A lone arginine stands out among the glycines and other residues of this site on a CSD domain-containing protein from Vibrionaceae.

Our target: MISHTGIIRSYNPTNRTGLITCDLGGDIRFFGANIASQGQPVSGSLVEFDMDDSSNSLQAVKIRFV

Our starting minibinder, 86 residues long: SSEDLRRMLGYAKEIIKYVKKGDYKRAAELVREAIEKLPLPEEYRENLEDVLYALELYSDEPEKVRRILVMAIKLILQAKAVLAAS

Predicted complex (target, then binder):
Amino acid sequence: MISHTGIIRSYNPTNRTGLITCDLGGDIRFFGANIASQGQPVSGSLVEFDMDDSSNSLQAVKIRFV
Amino acid sequence: SSEDLRRMLGYAKEIIKYVKKGDYKRAAELVREAIEKLPLPEEYRENLEDVLYALELYSDEPEKVRRILVMAIKLILQAKAVLAAS
Repeated sequence: MISHTGIIRSYNPTNRTGLITCDLGGDIRFFGANIASQGQPVSGSLVEFDMDDSSNSLQAVKIRFV
Repeated sequence: SSEDLRRMLGYAKEIIKYVKKGDYKRAAELVREAIEKLPLPEEYRENLEDVLYALELYSDEPEKVRRILVMAIKLILQAKAVLAAS
């Protein structure tokens, strides 16, 4: 997988889902379970992530706070 | 238009120039100016607004600022590619 840079746009702690602004443009969905480093997904946080399309929709995985 | 594409490329090149010089303040001002003056597709304008927010949050962390500025360059170039294809 190619690594991407992104910025956390939003996170809903109730259902543990959120959006990342992608360096290719647009948003990519993420789930809290796919955060692979220490930290909380706060809006504006700089992250690295891999794209995963193995489900029926594209998502960010292996999310790492920079 | 062809002039709009040239302007977008011009901003990307100028931002690259200041990032390479380590002048991240000037590079960030160019990102702000690009948002204001370029005919960006709305999605890319919104993405670049997120970039500006992150640049302020990380203002005391130059390596992170550099990475965010590289993201801005990529977004401007991608916006140009999308506009050129339309």

The binder meets the site with helices 3 and 4. All structures and outcomes here are computed rather than measured. Each mutant carries replacements in the binder and is compared with the reference, the best design so far, from which it is made.

Q: How does K64L+I68M affect affinity?

A: Predicted affinity falls sharply. In the reference, both helix 4 residues touch target L46, and K64 hydrogen-bonds to the backbone of target V66. Leucine's side chain cannot form such a bond, but the mutant has no reliable placement in which to check that explanation.

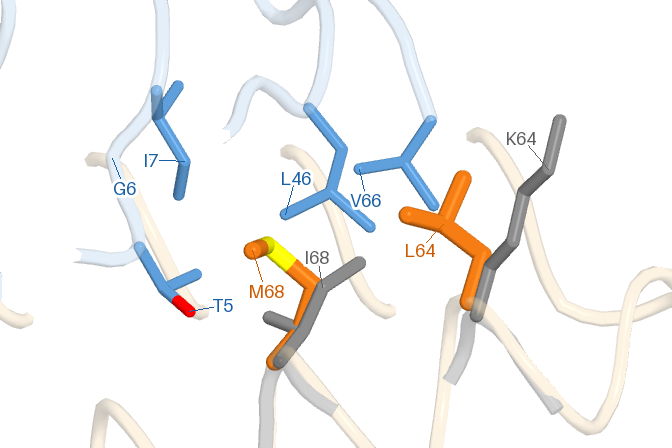
K64L+I68M near target L46 and V66, with old side chains gray, new ones orange and target residues blue. These views use one predicted model apiece and draw its polar contacts as dashes; a bond that most other predictions lack is treated as absent in the text.

Q: Suppose we introduce Y58G+K64I. What happens?

A: Binding is expected to weaken greatly, and no convincing complex emerges. Y58, on helix 3, lies against target S45 and L46 and hydrogen-bonds to the L46 backbone. Removing its ring along with lysine's amine may release two anchors.

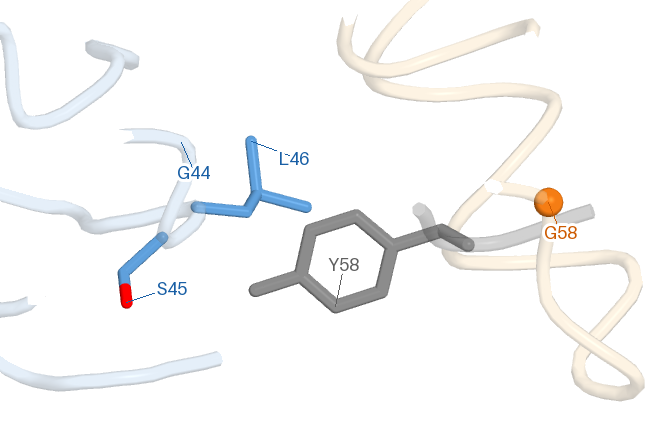
Y58G beside target S45 and L46.

Q: Briefly, what should D50P+Y58F do?

A: It is expected to diminish binding severely, leaving the docking uncertain. D50, on helix 3, forms a salt bridge with target R9 and a hydrogen bond with target T21. Proline offers neither and can distort a helix, while phenylalanine lacks Y58's hydroxyl.

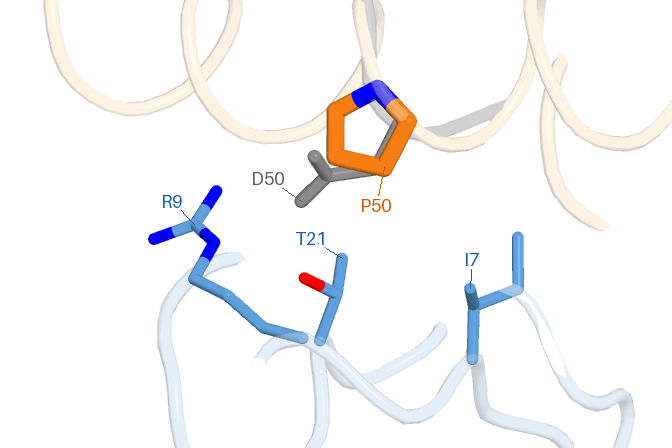
D50P beside target I7, R9 and T21.

Q: With N47E+K74A, is binding increased, decreased or unchanged?

A: Greatly decreased, by prediction, with no dependable pose. N47, on helix 3, hydrogen-bonds to the backbone of target G26, and K74, on helix 4, pairs with target D23. Glutamate lacks asparagine's hydrogen-bond donor and alanine has no charge, so either could be responsible.

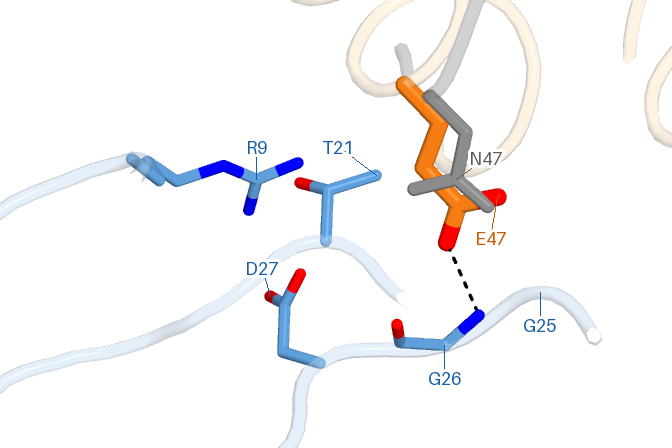
N47E near target T21, G26 and D27.

Q: Would Y53N+I68V make the binder better or worse?

A: Worse, in the model. Position 53, on helix 3, gives up its contact with target G44, while valine still reaches target L46. Binder R67 also stops packing against target E48. The smaller side chains probably cover the site less fully.

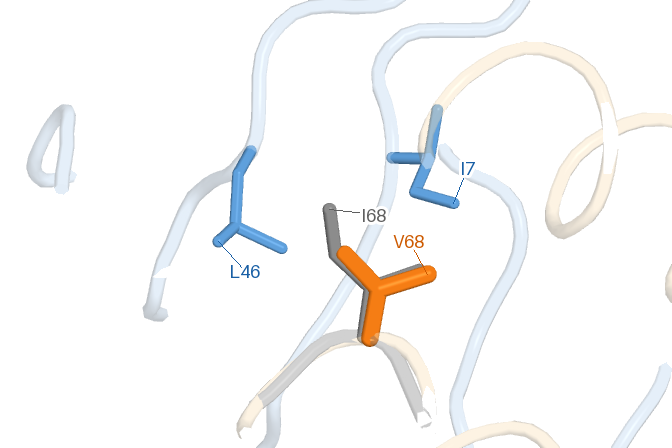
I68V beside target I7 and L46.

Q: What does K64I+V65I do to affinity?

A: Computed affinity drops steeply, and the binder cannot be placed reliably. V65, on helix 4, has no consistent target contact, so suspicion falls on losing K64's hold on target L46 and V66, though an effect within the binder remains possible.

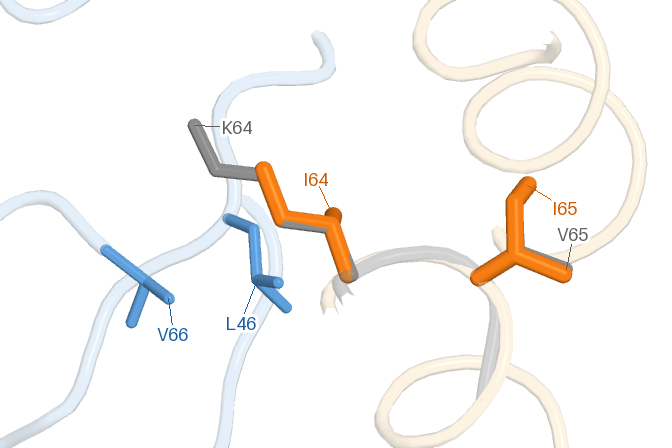
K64I+V65I near target L46 and V66.

Q: Suppose we make M71D+K74A. What follows?

A: Much weaker predicted binding, without a settled pose. M71, on helix 4, spreads across target T5, G6, I7, T21 and D23. Aspartate would bring negative charge near that D23 just as alanine removes its positive partner.

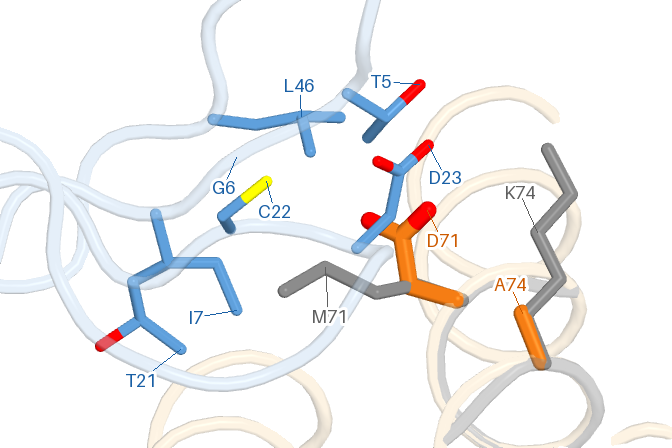
M71D+K74A near target I7, T21 and D23.

Q: In short, what do we expect from N47Q+R67E?

A: We expect greatly diminished binding, and the docking is unresolved. Glutamine lengthens the amide side chain that reaches target G26. R67, on helix 4, forms a salt bridge with target E48, so reversing its charge could create repulsion.

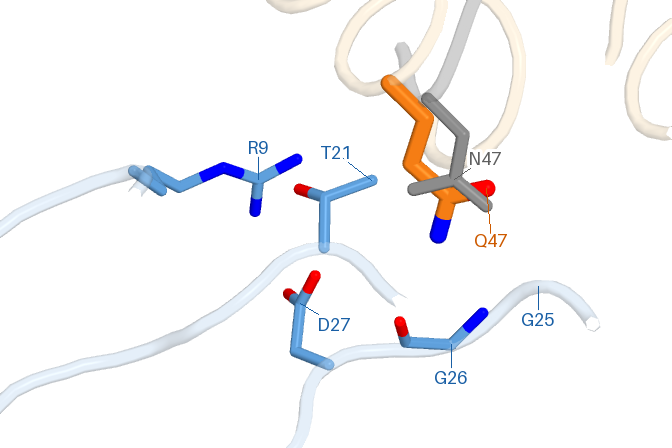
N47Q near target T21 and G26.

Q: Does I68F+K74I increase binding, decrease it or leave it unchanged?

A: A large decrease is predicted, with no trustworthy arrangement. Phenylalanine may crowd the spot where I68 meets target L46, and isoleucine cannot keep K74's salt bridge to target D23.

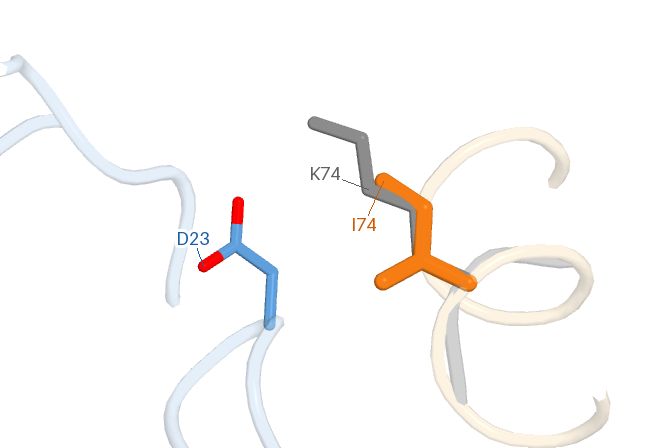
K74I beside target D23.

Q: Would we be better or worse off with E46T+N47L?

A: Far worse, by prediction. Binder position 46, on helix 3, only grazes target R9 either way. L47 rests against target T21, G25 and G26 but loses asparagine's bond to the G26 backbone, and binder E43 loses its own. Nonpolar contact seems a poor substitute for those hydrogen bonds.

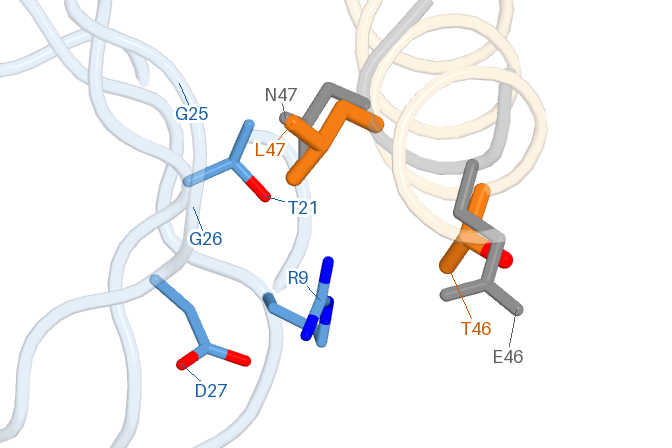
E46T+N47L near target R9, T21 and G26.

Q: How does affinity respond to Y44F+E46R?

A: Predicted affinity increases, and this mutant becomes the reference. F44, on helix 3, keeps tyrosine's contact with target G25, suggesting the hydroxyl is dispensable. R46 now lies against target R9 despite their like charges. Added packing may outweigh repulsion, but neither replacement is tested alone.

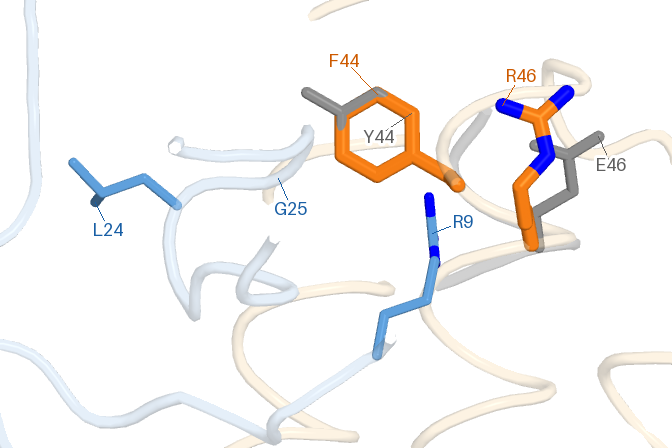
Y44F+E46R near target R9 and G25.

Q: Suppose R67Q+M71N goes in. What becomes of binding?

A: It is predicted to weaken greatly, with no clear docking position. Glutamine cancels the charge that pairs with target E48, and asparagine puts a short polar group where methionine covers target G6 and I7.

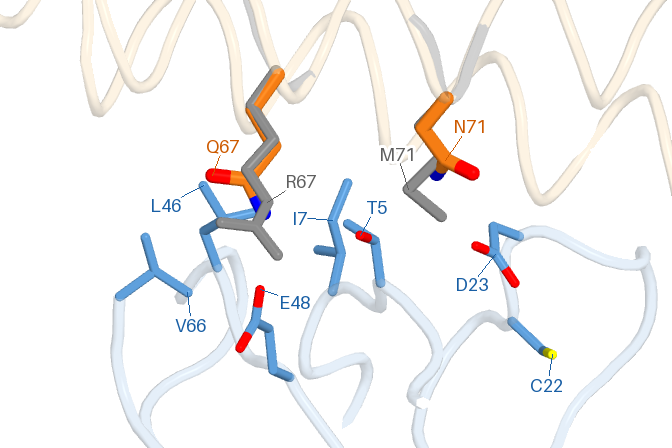
R67Q+M71N near target I7, D23 and E48.

Q: A short answer, please: what is the effect of F44T+K74Y?

A: Binding is expected to diminish substantially. Threonine loses the ring's contact with target G25. Tyrosine touches target D23 and L24 but sacrifices the salt bridge. Those contacts, and a new one from binder M71 to target C22, apparently cannot compensate.

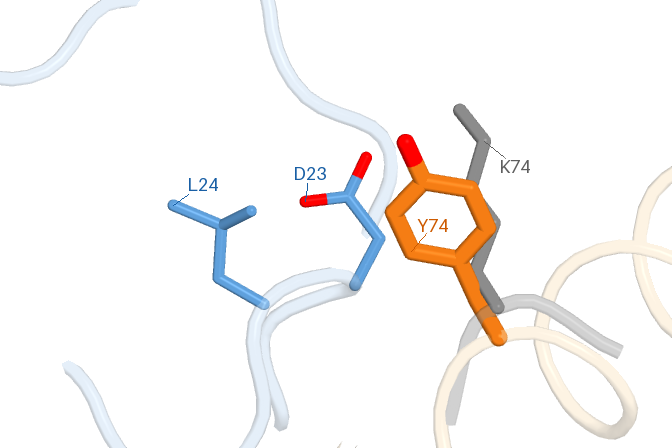
K74Y beside target D23 and L24.

Q: How would you classify binding after R67K+M71L: increased, decreased or unchanged?

A: Increased, in the model, so both replacements enter the reference. K67 leaves target E48 and V66 for target L46, while L71 covers a smaller patch, target G6, I7 and D23. Binder E43 loses its bond to target G26, but binder N47 gains one to target T21, and binder D50 packs against target R9. The gain may come from a better overall fit.

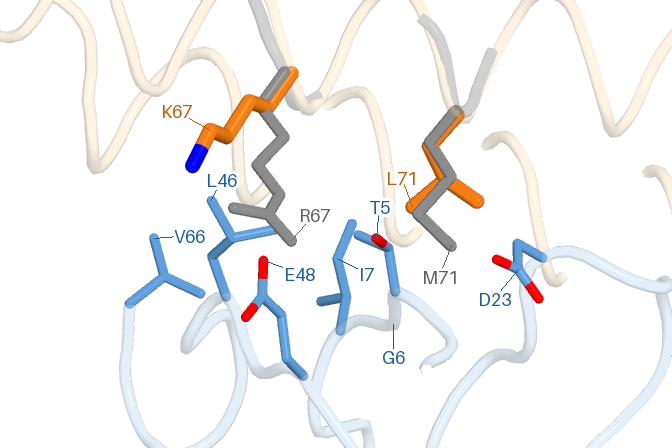
R67K+M71L near target I7, L46 and E48.

Q: Hypothetically, is Y58F+L71M better or worse?

A: Much worse, as computed. F58 retains target S45 but loses both packing and the backbone hydrogen bond at target L46. Methionine spreads widely again, yet the recent gains at binder N47 and D50 disappear. Either replacement could contribute.

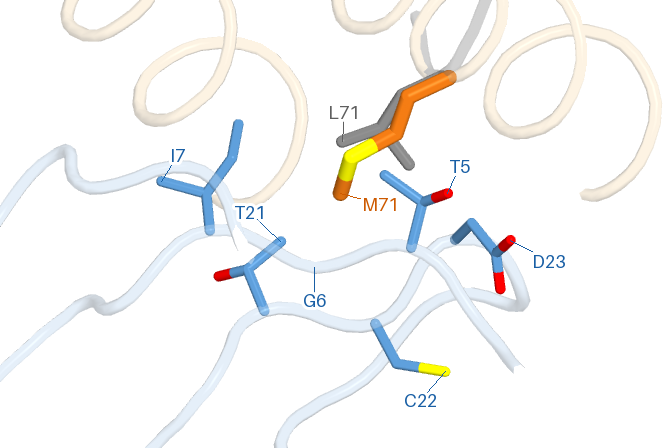
L71M near target G6, I7, T21 and D23.

Q: What is the effect of E43R+K67I on affinity?

A: Modelled affinity increases, giving a new reference. Position 43, on helix 3, still only brushes target G26, and position 67 still meets target L46. Isoleucine may suit that nonpolar neighbour, but the contacts do not explain the gain.

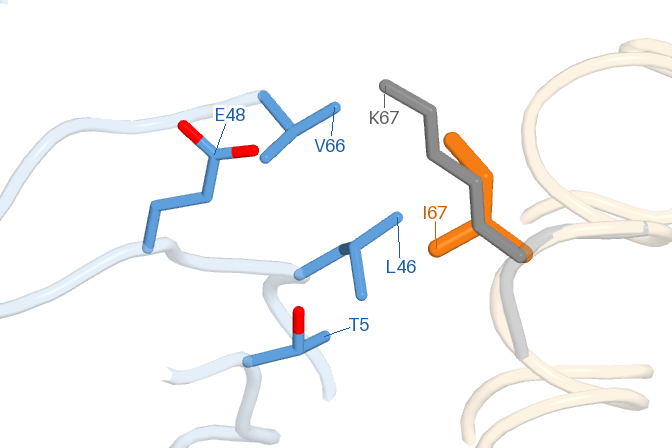
K67I near target L46, E48 and V66.

Q: Suppose we try L57N+I67W. What happens to binding?

A: It is expected to weaken sharply, and no reliable complex forms. Asparagine makes the helix 3 position facing target G44 polar, while tryptophan may be too bulky beside target L46.

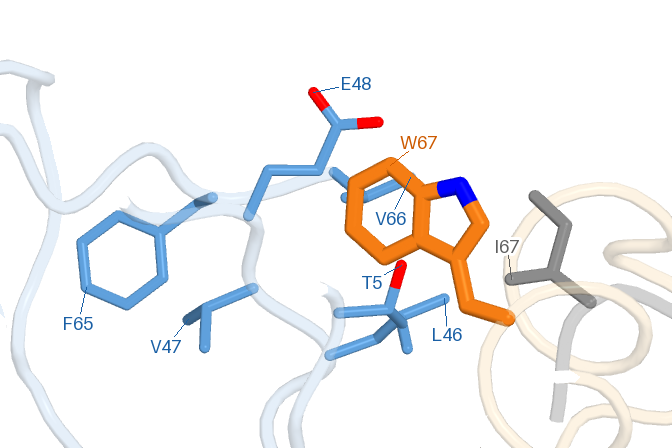
I67W near target L46, E48 and V66.

The best design carries E43R+Y44F+E46R+R67I+M71L. It is predicted to bind far better than the start, with a confidently modelled interface.

Its sequence: SSEDLRRMLGYAKEIIKYVKKGDYKRAAELVREAIEKLPLPERFRRNLEDVLYALELYSDEPEKVRIILVLAIKLILQAKAVLAAS

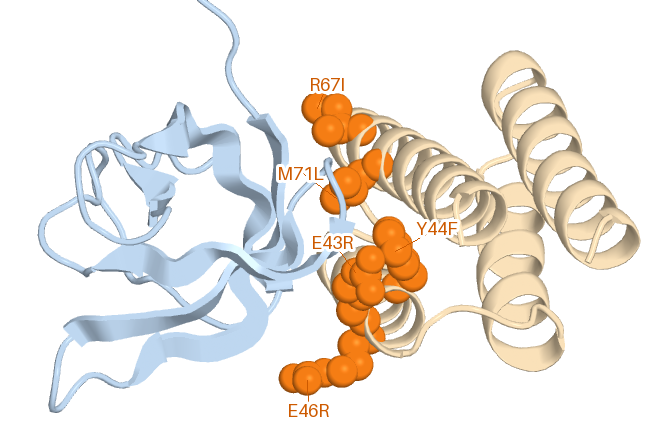
The final complex, with the target pale blue, the binder pale orange and side chains that differ from the start as orange spheres.

So what does this target want? The predictions favor nonpolar cover for target I7 and L46, supplied by binder V51, A54, I67, I68 and L71, with medium-sized aliphatic chains at 67, 68 and 71. The salt bridge to target E48 appears dispensable. Over target G25 and G44, they favor rings and leucine: binder F44, Y53 and L57.

They also favor keeping the binder's polar anchors: N47 for target T21 and G26, D50 for target R9 and T21, Y58 and K64 for the target backbone at L46 and V66, and K74 for target D23. Arginine is accommodated at binder positions 43 and 46.

Because replacements come in pairs, these individual preferences are inferences. Still, the predictions argue against stripping those anchors, putting proline in helix 3, placing short polar groups at binder position 71, or adding large aromatic rings at 67 or 68.